The starting design is a 94-residue helical minibinder, modelled against a bacterial LysR family transcriptional regulator. Nothing here was measured at the bench: the structures and binding effects are all computational predictions.

Target sequence: MTLQQLRYFLAVARALHFTKAAEAVKVAQSSLSNQIRALEAELGAELFVRARGSVLITPAGEALLPIATRMLADADVARREVADVVGVHGGLVRLGAPPSA

Starting design: SRAEIEAEIARLDAELKKVSEKIVKVYEENPGILADVKAELKELVKMTKGEQAAYPAAQKKVLIAKYGPVGEELARLDDADRELQARIEALQAQ

Predicted structure:
Amino acid sequence: MTLQQLRYFLAVARALHFTKAAEAVKVAQSSLSNQIRALEAELGAELFVRARGSVLITPAGEALLPIATRMLADADVARREVADVVGVHGGLVRLGAPPSA
Amino acid sequence: SRAEIEAEIARLDAELKKVSEKIVKVYEENPGILADVKAELKELVKMTKGEQAAYPAAQKKVLIAKYGPVGEELARLDDADRELQARIEALQAQ
């Protein structure tokens, strides 16, 4: 299970159309669909049912929603915390240097 | 080759995007149809995969009977969407 698969899961849950979700995350629809199927296979449950380009979230998908939201928020916090440490050390190194452009 | 398979998938994805966008436009212009499709989805969630596989053919006749030309257009677009997805899946399995 990957953070990318969880991002795709939330995009589908928001848009309720695979085409609109694929546009929102800027990937091909087949790539999005394949990653959702891989996530479903790993979790052992369908997260969505679809017909005629429209989508409904399943009870398993509803259970994943708040958890996926939290995991992605924590991943963003982790990335920002690391970037802040690197920026502080990089900024200290750069304090005596003028902007290059 | 893998590069040729990926190129064919990309071509089919572009075609699938066009078909899917037309379906979305039908729903935007016909909220009643979207409401009926969402009711269909609520029934599909209760079905086995075997039952789900048979359901689209039965629903095609219902759409045409209820919505006339717009129902026919949606049914044609859905058939194209399913065919494109099946072709992509077959290539991905290679």

The binder's first helix runs along target H17, T19, K20, Q29 and S30. Its second lays L41 and V45 against the target's strands around V49 and L56. Target R52 reaches from the loop between those strands into the binder, where side chains from all four helices meet it. Farther along helix 4, binder E89 pairs with target R37. Each mutant is made from the best design so far, the parent sequence, and compared with it.

We begin with E40D and K42Y. Binder E40 forms a salt bridge with target R52, and K42 rests on target L56. In the prediction, the pair hurts binding badly, leaving no reliable placement on the target. Aspartate may be too short to reach the arginine, or tyrosine may fit poorly; this mutant cannot separate the two.

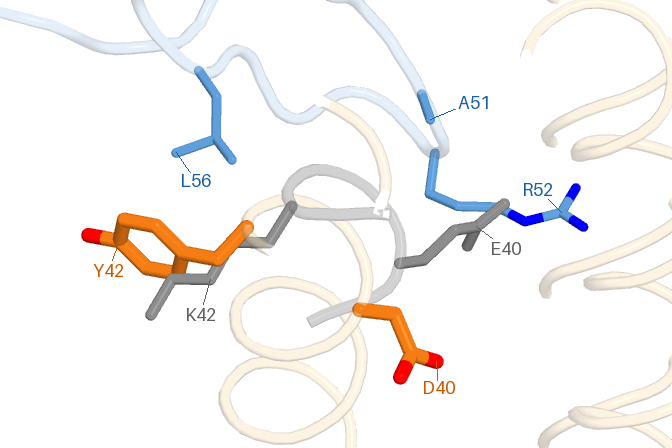
Binder K42Y and E40D near target A51, R52 and L56, with old side chains gray, new ones orange and target residues blue. The close-ups each come from a single predicted structure, whose polar contacts are dashed; the discussion ignores those that don't recur across predictions.

Next come L44K and Q52M. Binder L44 grazes target R50 and A51, while Q52 grazes target E46 and V49. From what the model says, the pair likely diminishes binding. K44 lies against target V49 and hydrogen-bonds to the R50 backbone, but M52 finds no lasting partner. Binder Y27, Q85 and E89 also lose contacts, which may outweigh the gains.

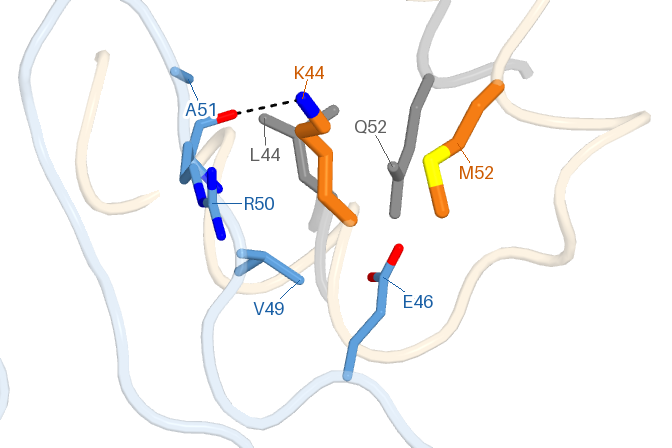
L44K and Q52M beside target E46, V49, R50 and A51.

D78N changes a helix 4 aspartate that both packs against target R52 and forms a salt bridge with it. Swap in asparagine and the design ends up a far weaker predicted binder, with no trustworthy pose. The shape is almost unchanged, so the charge probably matters: an enclosed arginine generally needs a counterion.

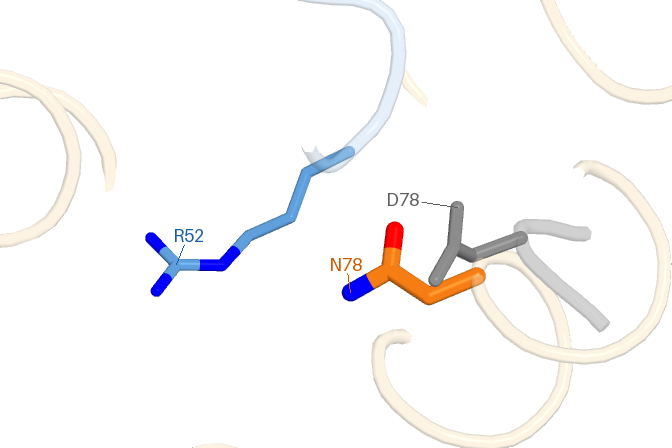
D78N beside target R52.

D13E lengthens a binder residue that sits against target S30 and hydrogen-bonds to both its side chain and its backbone. The computed verdict is a loss. E13 keeps the side-chain bond but gives up the backbone bond and the packing, although binder Q92 picks up a bond to target N34. The extra methylene seems to spoil a close fit at the start of a target helix.

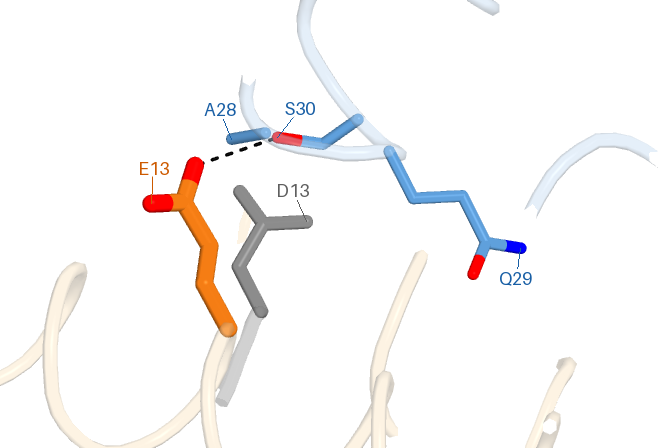
D13E beside target A28, Q29 and S30.

The binder is next changed by Y27L and L74Y. Y27 leans on target H17 and hydrogen-bonds to the R52 backbone, while L74 only brushes R52. What follows for predicted binding is severe impairment. L27 hardly reaches the target, and Y74 now packs against the arginine and bonds to its backbone. Supplying that bond from helix 4 apparently does not compensate, though either mutation could be responsible.

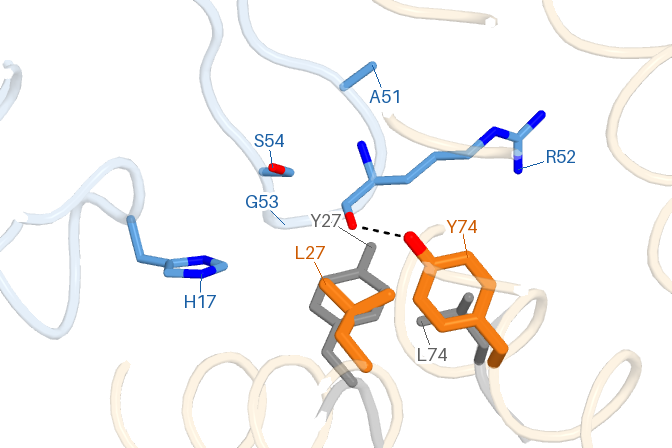
Y27L and L74Y around target H17 and the A51 to S54 segment.

L16F and L41F enlarge two leucines. Binder L16 touches target Q29, and L41 nestles among target V49, R50, A51, S54, V55 and L56. For this pair, predicted binding is much lower, and the model cannot place the binder with confidence. A rigid ring may overfill the site of L41, but L16F could contribute too.

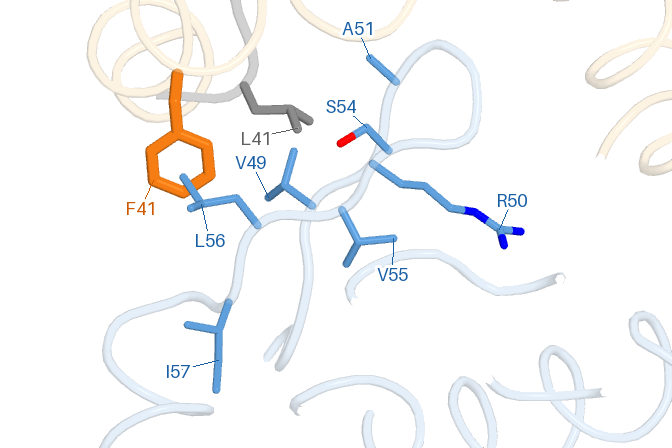
L41F, laid onto the parent's pose, among target V49 to A51 and S54 to I57.

D78E keeps the charge of the binder aspartate paired with target R52 and adds a methylene. When evaluated, it greatly hurts predicted binding, and no convincing complex emerges. Taken with the asparagine result, this suggests that the site needs the carboxylate at a particular distance from the helix.

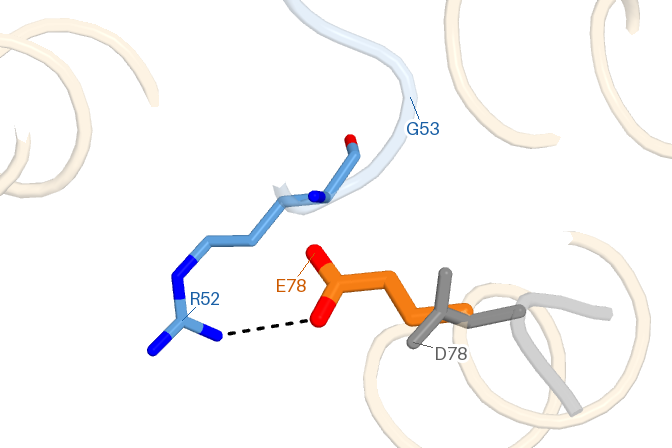
D78E beside target R52 and G53.

D78W replaces that same partner of target R52, together with Q92F at a binder position that skims target S30, N34 and R37. According to the model, the pair likely weakens binding a great deal. W78 packs against the arginine and bonds to its backbone, and F92 rests on target S30 and N34. However, the salt bridge is gone and binder L41 and L63 lose packing, so the rings may be displacing more useful contacts.

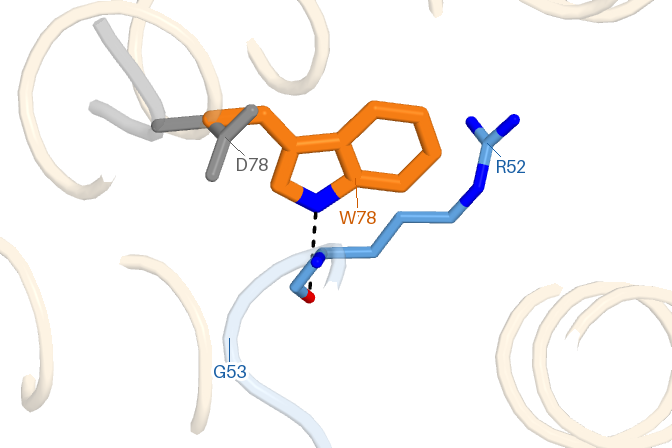
D78W beside target R52 and G53.

S20I removes a binder hydroxyl that hydrogen-bonds to target T19 and Q29. Put isoleucine there and the design is predicted to bind far more weakly, without settling into a credible pose. The likely reason is that a larger side chain cannot fit where the serine sits against the target.

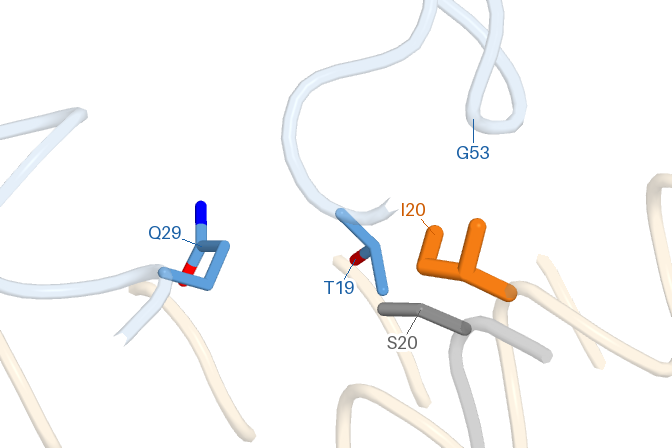
S20I, laid onto the parent's pose, near target T19, Q29 and G53.

I23K and L63F both border the target loop: binder I23 lightly touches target R52 and G53, and L63 packs against R52. The predicted verdict is a heavy loss, with no dependable pose. Lysine could repel the arginine, and phenylalanine could crowd it; we cannot tell which matters more.

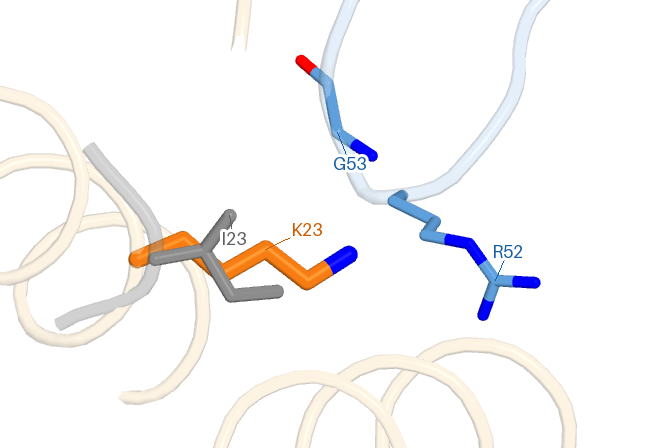
I23K, laid onto the parent's pose, near target R52 and G53.

L41R puts a charge in place of the binder leucine seated on the target's strands. The modelled consequence is a major impairment of binding. R41 still touches target L56, bonds to the I57 backbone and forms a salt bridge with E62, but the rest of the leucine's packing disappears. Binder D78 also loses its salt bridge to target R52, suggesting that the binder shifts to accommodate a poor fit.

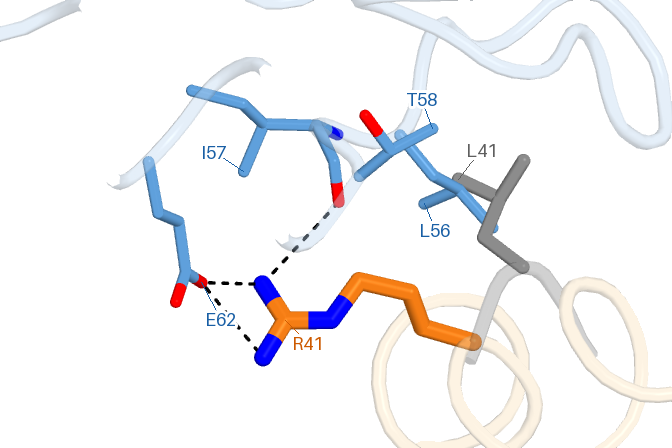
L41R, with the old binder laid onto the new pose, near target L56, I57, T58 and E62.

L41P changes the same leucine, which spans target V49 to A51 and S54 to L56. Computed binding is much lower, and the binder's position becomes uncertain. Proline offers less surface and may distort helix 2. Like the other replacements here, it probably cannot match leucine's fit to this patch.

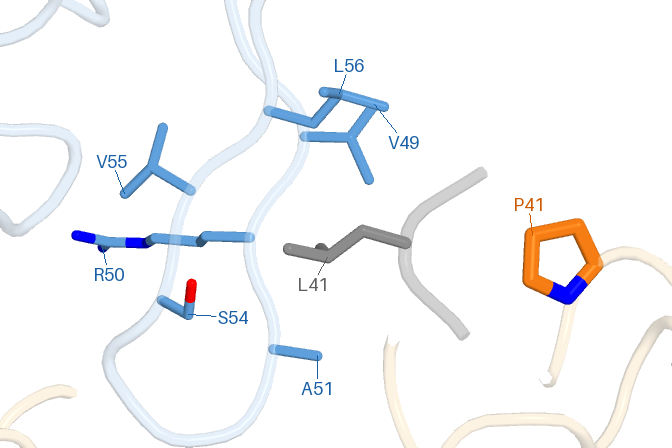
L41P, laid onto the parent's pose, against target V49 to A51 and S54 to L56.

Q52T and D78V alter a binder glutamine at the fringe of target E46 and V49, and the aspartate holding target R52. Together they hurt predicted binding severely and yield no reliable complex. Given the single mutants at position 78, losing the aspartate could be enough, so we learn little about threonine.

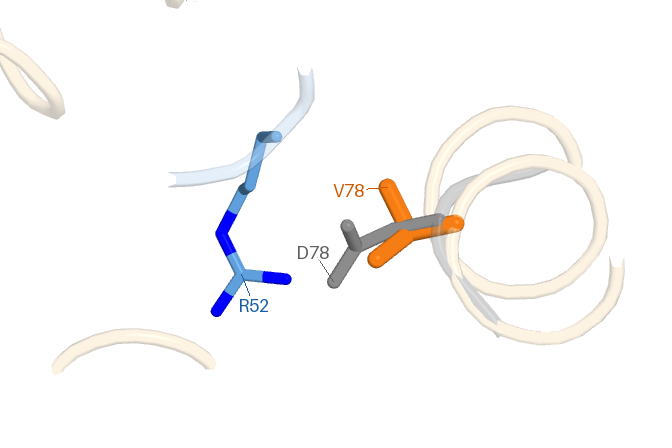
D78V, laid onto the parent's pose, beside target R52.

Now take Y27K and P56M. Binder Y27 contacts target H17 and the R52 backbone, and P56 hydrogen-bonds to R52 through its own backbone. The model says the pair likely enhances binding. K27 keeps the bond to the R52 backbone and adds one to target S54, while M56 packs against target A51 and R52. Binder V45 now reaches target T58 and L74 settles against R52, though K42 leaves target L56.

Unlike leucine, lysine can donate hydrogen bonds from position 27, and methionine adds a flexible nonpolar surface beside the loop. Either or both may explain the gain, and both are carried into the new parent sequence.

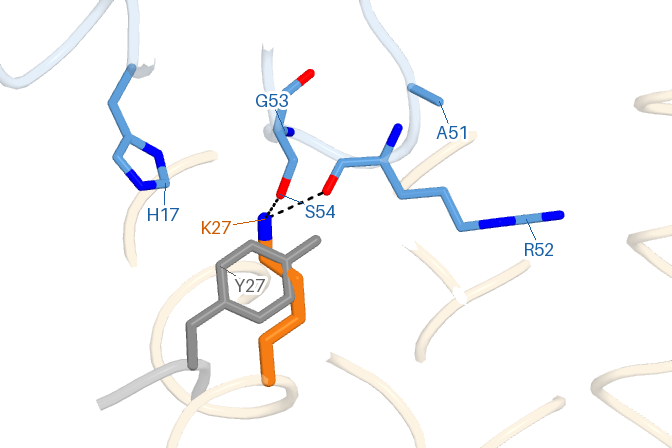
Y27K beside target H17 and the A51 to S54 segment.

S20R is made on this parent, in which the serine only grazes target T19. With arginine swapped in, the design ends up a much weaker predicted binder, lacking a convincing pose. Since the serine makes so little contact here, this result and the isoleucine one point to limited room.

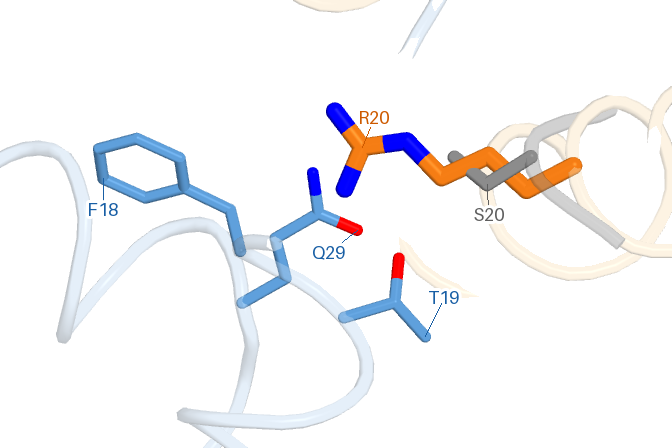
S20R, laid onto the parent's pose, near target F18, T19 and Q29.

D78W now comes alone, again replacing the aspartate that packs and pairs with target R52. The computed verdict is a large loss. Tryptophan again contacts the arginine and its backbone, but the salt bridge goes, and binder L41 and V45 lose some of their hold on the target. The indole is thus unfavorable even without Q92F, presumably because it is both uncharged and bulky.

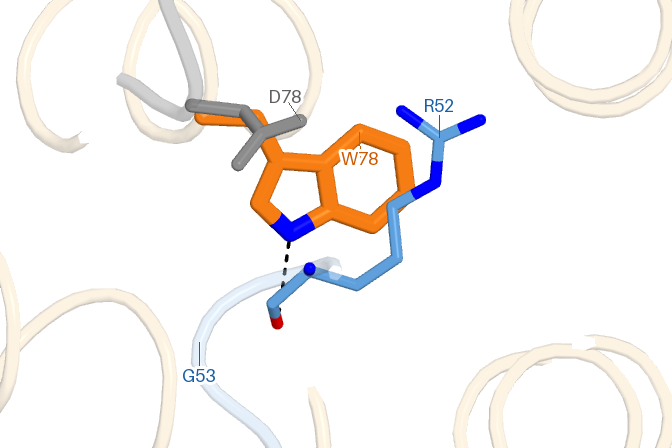
D78W on the updated parent, beside target R52 and G53.

V24D changes a binder valine that touched target H17 and K20 at the start but has no persistent contact in the parent sequence. What follows in the prediction is enhanced binding. D24 packs against target H17 and hydrogen-bonds to it. A short carboxylate suits a histidine partner, and the nearby target K20 may also favor a negative charge. The parent sequence takes on V24D.

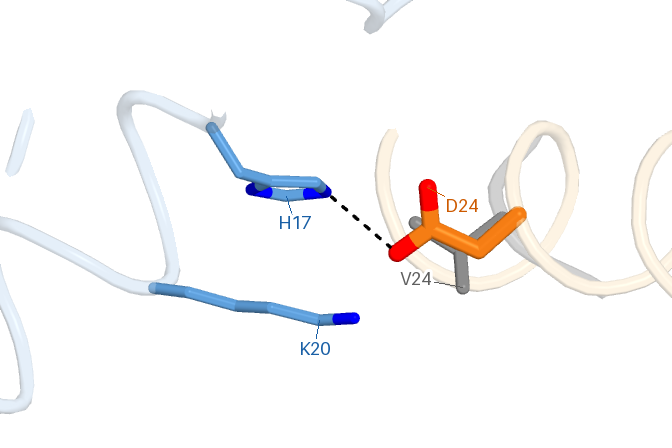
V24D beside target H17 and K20.

K60G and E89Q remove two charges. Binder K60 scarcely touches target R52, while E89 packs against target R37 and forms a salt bridge with it. Predicted binding holds about steady. G60 stays marginal, and Q89 keeps the packing without the ionic pairing. That bridge may contribute little, unless the mutations offset each other, and neither is kept.

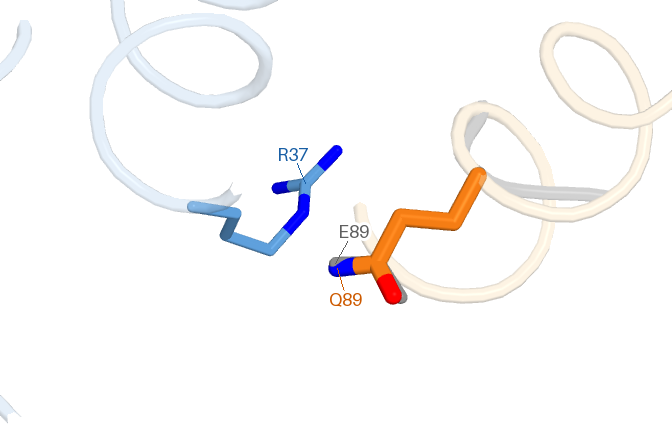
E89Q beside target R37.

L16M changes the binder leucine resting on target Q29. In the model it neither helps nor hurts binding appreciably. Methionine makes only a glancing contact with Q29, suggesting that close packing here matters little. The parent sequence keeps its leucine.

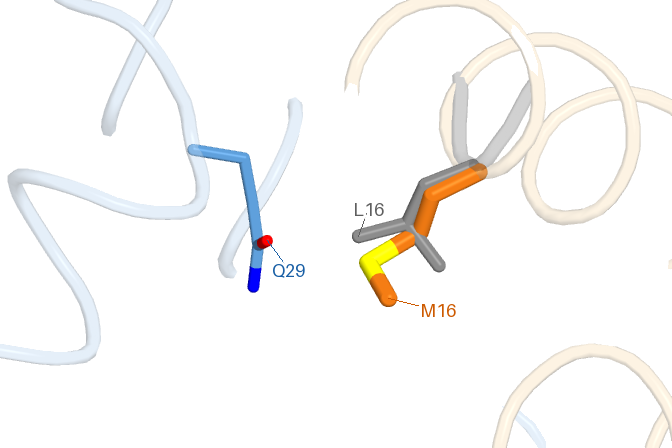
L16M beside target Q29.

The best design therefore carries V24D, Y27K and P56M. It is predicted to bind far better than the starting design, and its interface is modelled with confidence.

Final design: SRAEIEAEIARLDAELKKVSEKIDKVKEENPGILADVKAELKELVKMTKGEQAAYMAAQKKVLIAKYGPVGEELARLDDADRELQARIEALQAQ

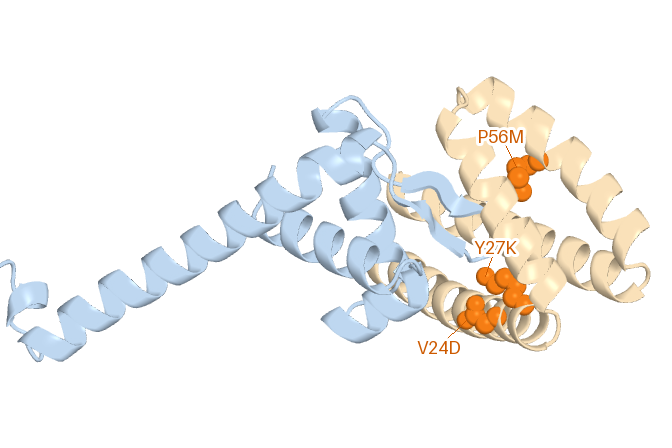
The final complex, with the target pale blue, the binder pale orange and side chains that differ from the start as orange spheres.

What the predictions favor is a close enclosure of target R52. Binder position 78 wants aspartate, since neutral, longer and bulkier replacements all fare badly. In the best design, binder E40 supplies another salt bridge, V37, M56, L63 and L74 pack around the arginine, and K27 bonds to its backbone and to target S54. Methionine at 56 and lysine at 27 are supported only as a pair.

The target's strands favor leucine at binder position 41, flanked by L44 and V45. Along helix 1, the predictions favor short polar side chains: aspartate at 13 for target S30, serine at 20 for target T19, and aspartate at 24 for target H17. Binder positions 16, 60 and 89 look more forgiving. Avoid bulk at position 20, arginine or proline at 41, and any mutation that gains a new contact by giving up the pairing of binder D78 with target R52.